The target is an anti-sigma factor antagonist from Alphaproteobacteria, possibly a single domain of the full protein.

Target sequence: MGIQAVQHAVSERQGVTIVALQGDIDLECSIEARRLLLGAVEGSDRIVVDLSGVTLLDSSGVASLLEAFQAARRDGKPFVLAAVGDQAYRVLRLARLDSVFDMAGTVEAGIRQARQA

Starting antibody Fv, with heavy chain (HC) and light chain (LC) each numbered sequentially from its first residue: VH: QVQLQQSGGGSVKPGGSLKLSCSASGFDVSDYSMSWVRQTPEKRLEWVASMDVYSYIEYPDTVKGRFTISRDTVKNIVYLQMSSLRSEDTAMYYCVRSNASLDYWGQGTTVTVSS VL: DVLLTQTPLSLPVSLGEQASISCRSSQSLLVLGAINLLEWYLQKPGQSPKLLIYKGTNNRSGVPDRFSGSGSGTDFTLKISRVEAEDLGIYYCFQAFSPPKTFGGGTKLEIK

Every structure and binding outcome described here is computed, not measured; the effects are plausible, but they remain predictions.

### HC Y56T + LC A96T

The first design makes two swaps: tyrosine to threonine at HC 56, in CDR-H2, and alanine to threonine at LC 96, in CDR-L3. Together they are expected to give a stronger binder, and both are carried forward.

HC Y56 hydrogen-bonds to target R93 and lies against it. The shorter T56 loses both contacts and only grazes target Y89. LC T96 keeps the backbone hydrogen bond that A96 makes to target S99. Neither local change explains the gain, and the pair cannot be separated. Elsewhere, HC V53 now reaches target A104 and LC I35 reaches V100, while LC P99 loses R96.

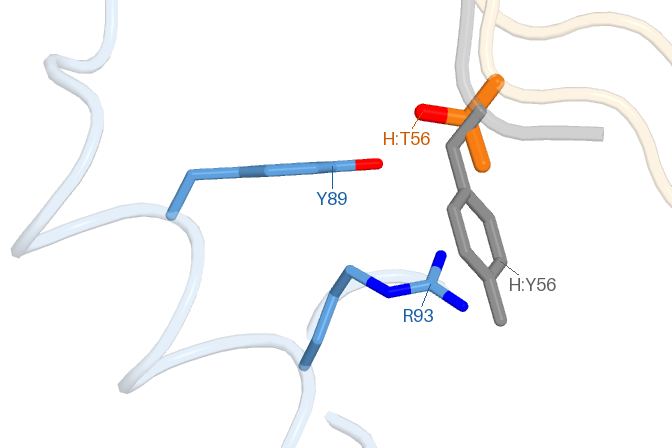
HC Y56T beside target Y89 and R93, with the old side chain in gray, the new one in orange and the target's residues in blue. Dashes in these pictures mark polar contacts in a single prediction; the discussion ignores those that don't recur across predictions.

### HC Y32F + LC F97L

This design swaps tyrosine for phenylalanine at HC 32, in CDR-H1, and phenylalanine for leucine at LC 97, in CDR-L3. Predicted affinity is much lower, so the working design stays as it was.

HC Y32 rests against target Q113 and hydrogen-bonds to Q116. F32 keeps the ring but has no hydroxyl; the bond to Q116 disappears and the contact with Q113 fades. LC L97 retains the backbone hydrogen bond to target R96 but loses the side-chain contact. HC R97 and HC A100 also lose their hydrogen bonds to the target. A likely contributor is the missing hydroxyl, which leaves polar Q116 without its partner, though the two swaps are tested together.

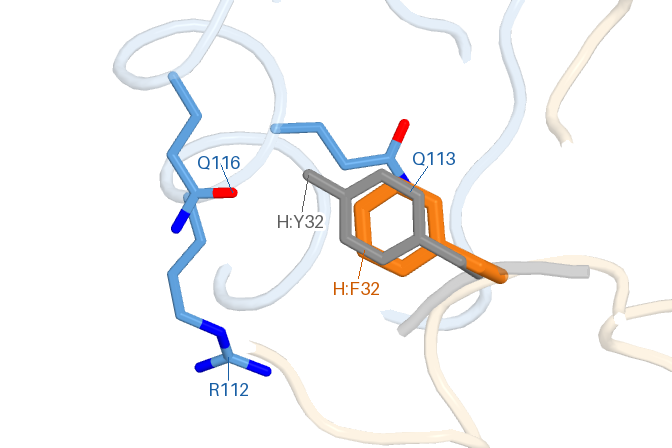
HC Y32F beside target R112, Q113 and Q116.

### LC L32Q + LC N58D

Here leucine becomes glutamine at LC 32, in CDR-L1, and asparagine becomes aspartate at LC 58, in CDR-L2. The result is expected to be a stronger binder, and it becomes the working design.

LC L32 touches target L66 and L97; Q32 keeps only L66. LC N58 hydrogen-bonds to target R73 and lies against it, whereas D58 holds the same arginine through a salt bridge. Pairing a negative charge with a positive one probably helps, but this design does not isolate that swap. HC V53 and HC Y54 also gain contacts, with target M103 and with A104 and G105 respectively.

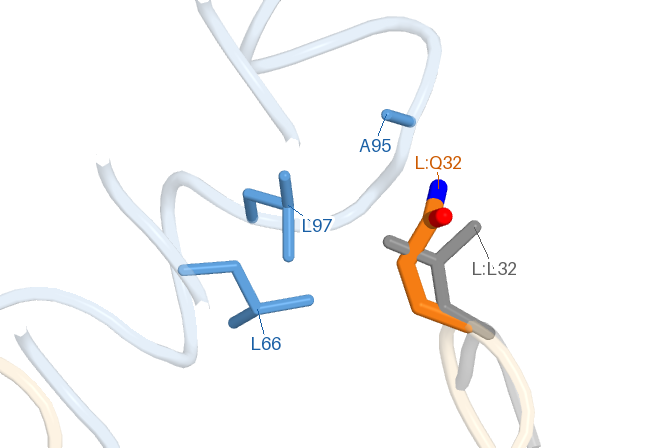
LC L32Q beside target L66, A95 and L97.

### LC F97Y

A single swap puts tyrosine in place of phenylalanine at LC 97, in CDR-L3. Predicted affinity is essentially unchanged, and the swap is not carried forward.

LC F97 lies against target R96 and also makes a backbone hydrogen bond to it. Y97 keeps the side-chain contact but loses the backbone bond. The added hydroxyl finds no new partner on the target. Since both residues are aromatic, the preserved contact with R96 may be enough to hold the prediction level.

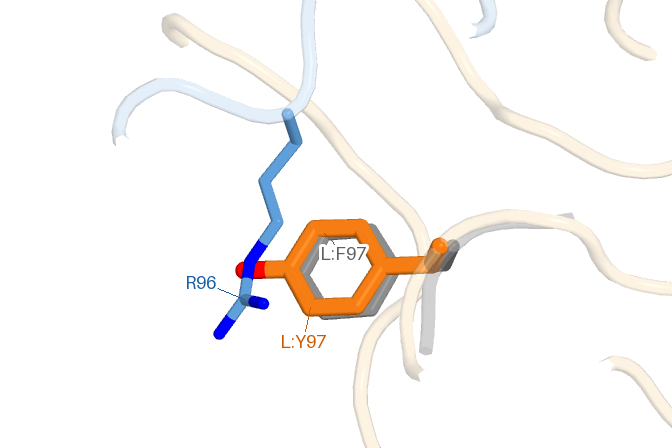
LC F97Y beside target R96.

### LC D58V

The aspartate at LC 58, in CDR-L2, is now swapped for valine, with nothing else altered. This is expected to be a much weaker binder, and the working design is kept.

D58 forms a salt bridge with target R73 and lies against it; V58 makes only slight contact. Valine carries no charge and cannot hydrogen-bond through its side chain, so the arginine probably loses a partner that nothing replaces. HC D28 picks up a salt bridge with target R112, but HC G26 and HC R97 both lose hydrogen bonds to Q116.

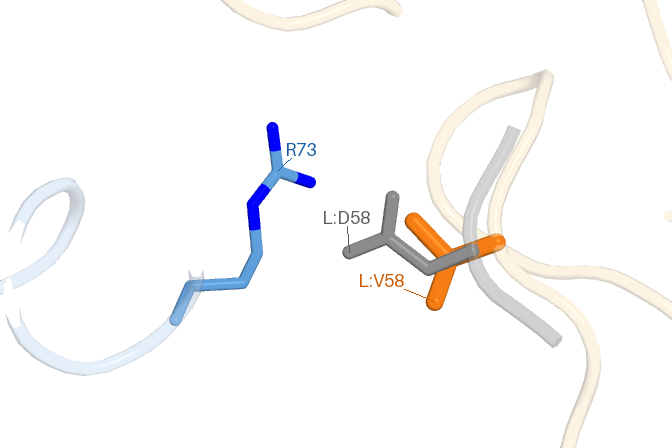
LC D58V beside target R73.

### HC G26S + HC Y32S

Both swaps fall in CDR-H1, where serine replaces glycine at HC 26 and tyrosine at HC 32. Predicted affinity is lower, and neither swap is kept.

The backbone of HC G26 hydrogen-bonds to target Q116, a bond absent with S26. HC Y32 touches target Q113 and hydrogen-bonds to Q116; S32 has no steady contact. Serine does carry a hydroxyl, but it is much smaller than tyrosine and probably cannot span the same distance. HC N99 also loses its contacts with target D102 and M103. The shares of the two swaps remain unknown.

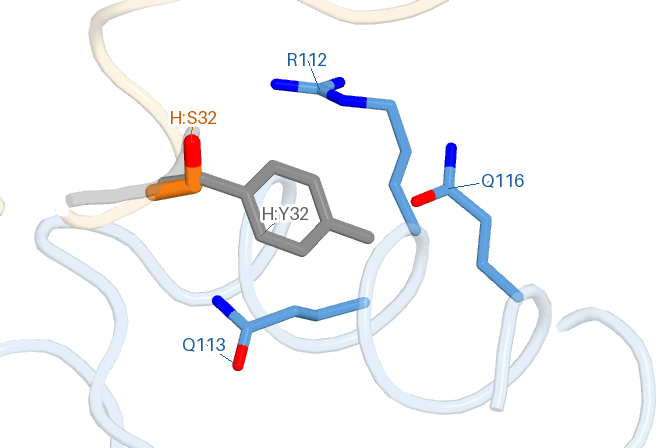
HC Y32S beside target R112, Q113 and Q116.

### HC F27L + LC I35Y

This design replaces phenylalanine with leucine at HC 27, in CDR-H1, and isoleucine with tyrosine at LC 35, in CDR-L1. It is expected to be a weaker binder, so the working design stands.

HC F27 only grazes target Q116, and L27 loses even that. LC I35 sits among target L66, F69, Q70 and V100. Y35 still touches L66, F69 and V100, and hydrogen-bonds to Q70. These local contacts do not account for the drop. Losses farther away, at HC V53, HC Y54 and HC R97, accompany it without showing which swap is responsible.

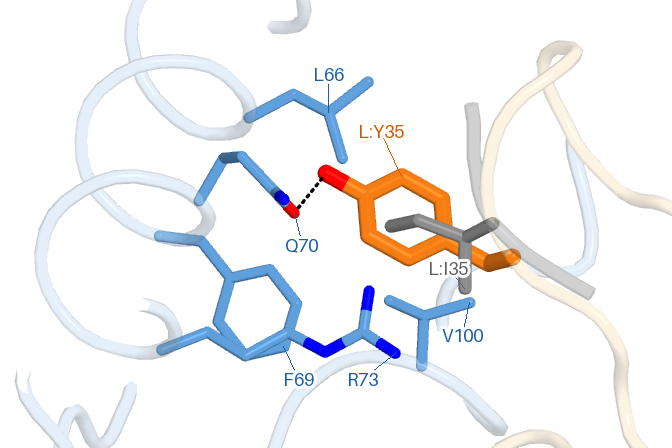
LC I35Y beside target L66, F69, Q70, R73 and V100.

### HC D28Y

One swap replaces aspartate with tyrosine at HC 28, in CDR-H1. Predicted affinity is higher, and Y28 joins the working design.

In the working design, HC D28 makes only marginal contact with target R112, despite their opposite charges. Y28 lies firmly against that arginine. A broad aromatic ring can rest well on an arginine side chain, which probably contributes here. HC Y54 also gains contact with target M103, and HC T56 gains a hydrogen bond to Y89.

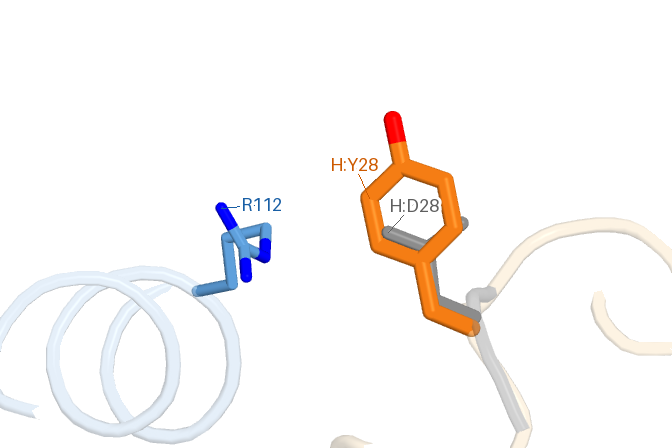
HC D28Y beside target R112.

### HC D52E + LC L37Y

The next design swaps aspartate for glutamate at HC 52, in CDR-H2, and leucine for tyrosine at LC 37, in CDR-L1. It is expected to be a much weaker binder and is set aside.

HC D52 hydrogen-bonds to target Y89; E52 has no steady contact. LC L37 touches target S99 and V100, while Y37 keeps both, adds R96, and hydrogen-bonds to the backbones of R96 and S99. The light chain thus gains contacts even as the prediction falls. Glutamate has the same charge as aspartate but is longer, so side-chain length may matter at HC 52. The larger Y37 could also contribute.

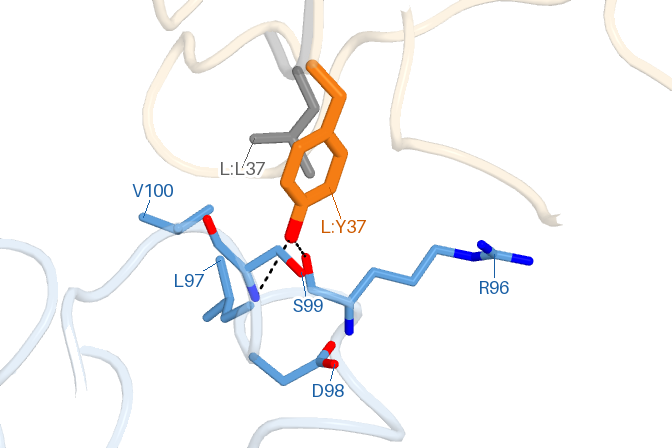
LC L37Y beside target R96, L97, D98, S99 and V100.

### HC T56V + LC L37G

Valine replaces threonine at HC 56, in CDR-H2, and glycine replaces leucine at LC 37, in CDR-L1. The predicted affinity barely moves, and the working design is retained.

HC T56 hydrogen-bonds to target Y89; V56 lacks the hydroxyl and only brushes Y89 and R93. LC G37 has no side chain with which to replace leucine's contacts to target S99 and V100. LC Q32 gains a hydrogen bond to the backbone of target A95, which may offset part of the loss.

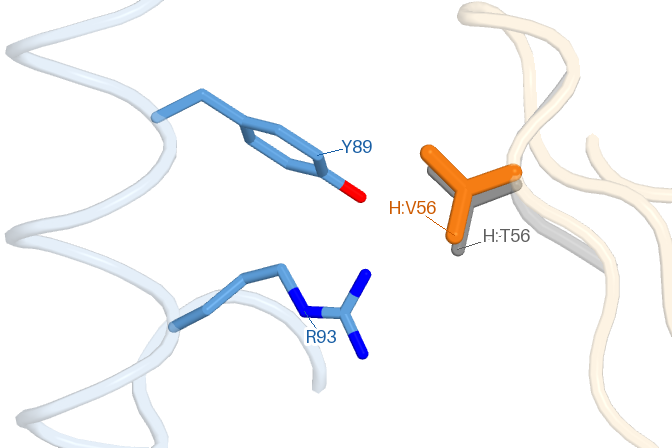
HC T56V beside target Y89 and R93.

### LC F97Q

Glutamine takes the place of phenylalanine at LC 97, in CDR-L3, as the only swap. The design is predicted to bind about as well as the working design, which does not change.

Q97 keeps the backbone hydrogen bond to target R96 but loses the side-chain contact. LC V31 also lets go of target L97. Here the aromatic ring appears dispensable, perhaps because the bond that remains belongs to the backbone.

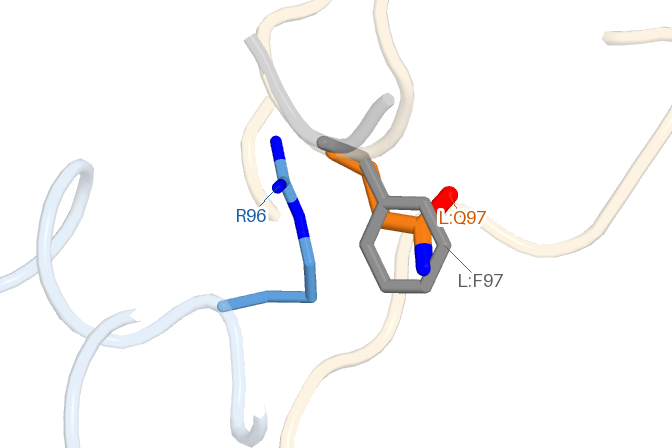
LC F97Q beside target R96.

### HC G26A + HC D31N

Two CDR-H1 positions change: glycine to alanine at HC 26 and aspartate to asparagine at HC 31. Predicted affinity is much lower, and both swaps are dropped.

HC G26 loses its backbone hydrogen bond to target Q116. HC D31 touches target A109, forms a salt bridge with R112 and makes a backbone hydrogen bond to Q113; N31 keeps only A109. Asparagine is close to aspartate in size but uncharged, so losing the charge pair with R112 is a likely factor. HC Y28 and HC Y32 also lose contacts, and the two swaps cannot be told apart.

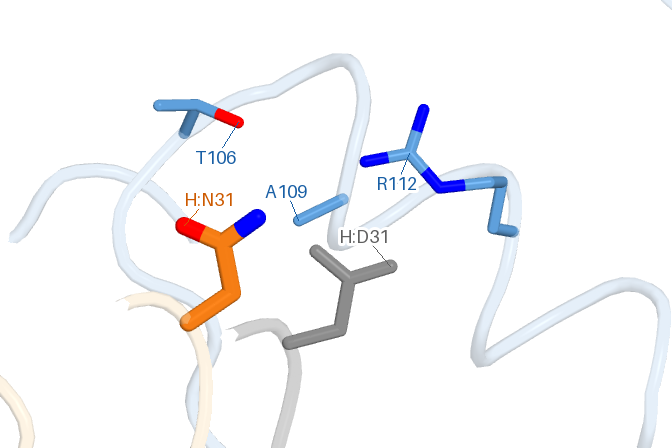
HC D31N beside target T106, A109 and R112.

### HC D52R + LC D58V

Arginine replaces aspartate at HC 52, in CDR-H2, while valine replaces aspartate at LC 58, in CDR-L2. This is expected to be a much weaker binder, and the working design holds.

HC R52 gives up the hydrogen bond to target Y89 and forms a salt bridge with D98 instead. LC V58 again loses the salt bridge to target R73. Since D58V alone already brings a large predicted loss, this design says little about R52 itself, except that its new salt bridge does not rescue the pair.

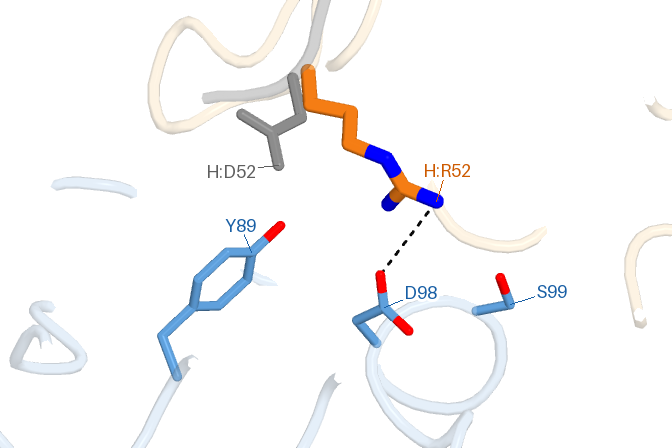
HC D52R beside target Y89, D98 and S99.

### HC R97L + LC L37T

Leucine replaces arginine at HC 97, in CDR-H3, and threonine replaces leucine at LC 37, in CDR-L1. Predicted affinity is about level with that of the working design, and neither swap is adopted.

HC R97 hydrogen-bonds to target Q116; L97 has no steady contact. LC T37 only skims target S99 and V100. New hydrogen bonds appear elsewhere, from HC Y104 to target Q116, HC S101 to D102 and LC Q32 to the backbone of A95. They may compensate for what is lost.

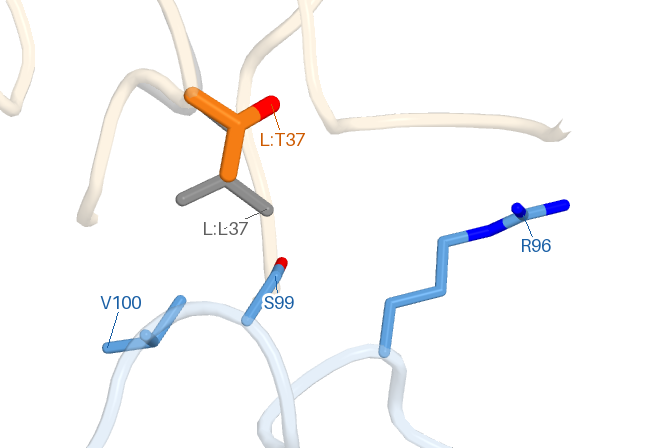
LC L37T beside target R96, S99 and V100.

### The final design

The overall best is the working design with five swaps from the start: HC D28Y + HC Y56T + LC L32Q + LC N58D + LC A96T. Its predicted affinity is far higher than that of the starting design.

Final antibody Fv: VH: QVQLQQSGGGSVKPGGSLKLSCSASGFYVSDYSMSWVRQTPEKRLEWVASMDVYSTIEYPDTVKGRFTISRDTVKNIVYLQMSSLRSEDTAMYYCVRSNASLDYWGQGTTVTVSS VL: DVLLTQTPLSLPVSLGEQASISCRSSQSLLVQGAINLLEWYLQKPGQSPKLLIYKGTDNRSGVPDRFSGSGSGTDFTLKISRVEAEDLGIYYCFQTFSPPKTFGGGTKLEIK

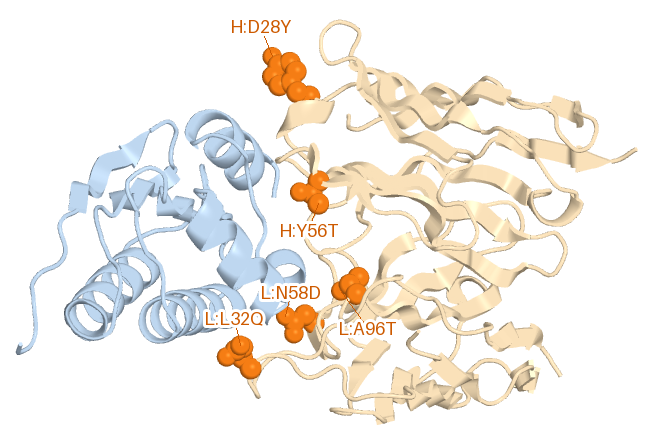
The whole final complex, with the target in pale blue, the binder in pale orange and the side chains that differ from the start shown as orange spheres.

### What this target wants from a binder

The predictions most clearly favor a negative charge at LC 58, facing target R73. Aspartate there forms a salt bridge, and valine alone brings a large predicted loss. They also favor an aromatic residue at HC 28, where tyrosine lies against target R112.

Other lessons are less certain because swaps came together. Tyrosine at HC 32 seems to need both its ring and its hydroxyl to serve target Q113 and Q116, as neither phenylalanine nor serine holds up. Aspartate at HC 31, paired with R112, and aspartate at HC 52, bonded to Y89, look worth keeping, as does glycine at HC 26. Isoleucine at LC 35 is the safer choice among target L66, F69, Q70 and V100.

Some positions look forgiving. LC 97 accepts phenylalanine, tyrosine or glutamine against target R96. At LC 37, glycine and threonine each appear in a design that holds level, as do valine at HC 56 and leucine at HC 97. What the predictions advise against is removing charge opposite R73, and probably R112, or assuming that extra contacts always mean stronger binding.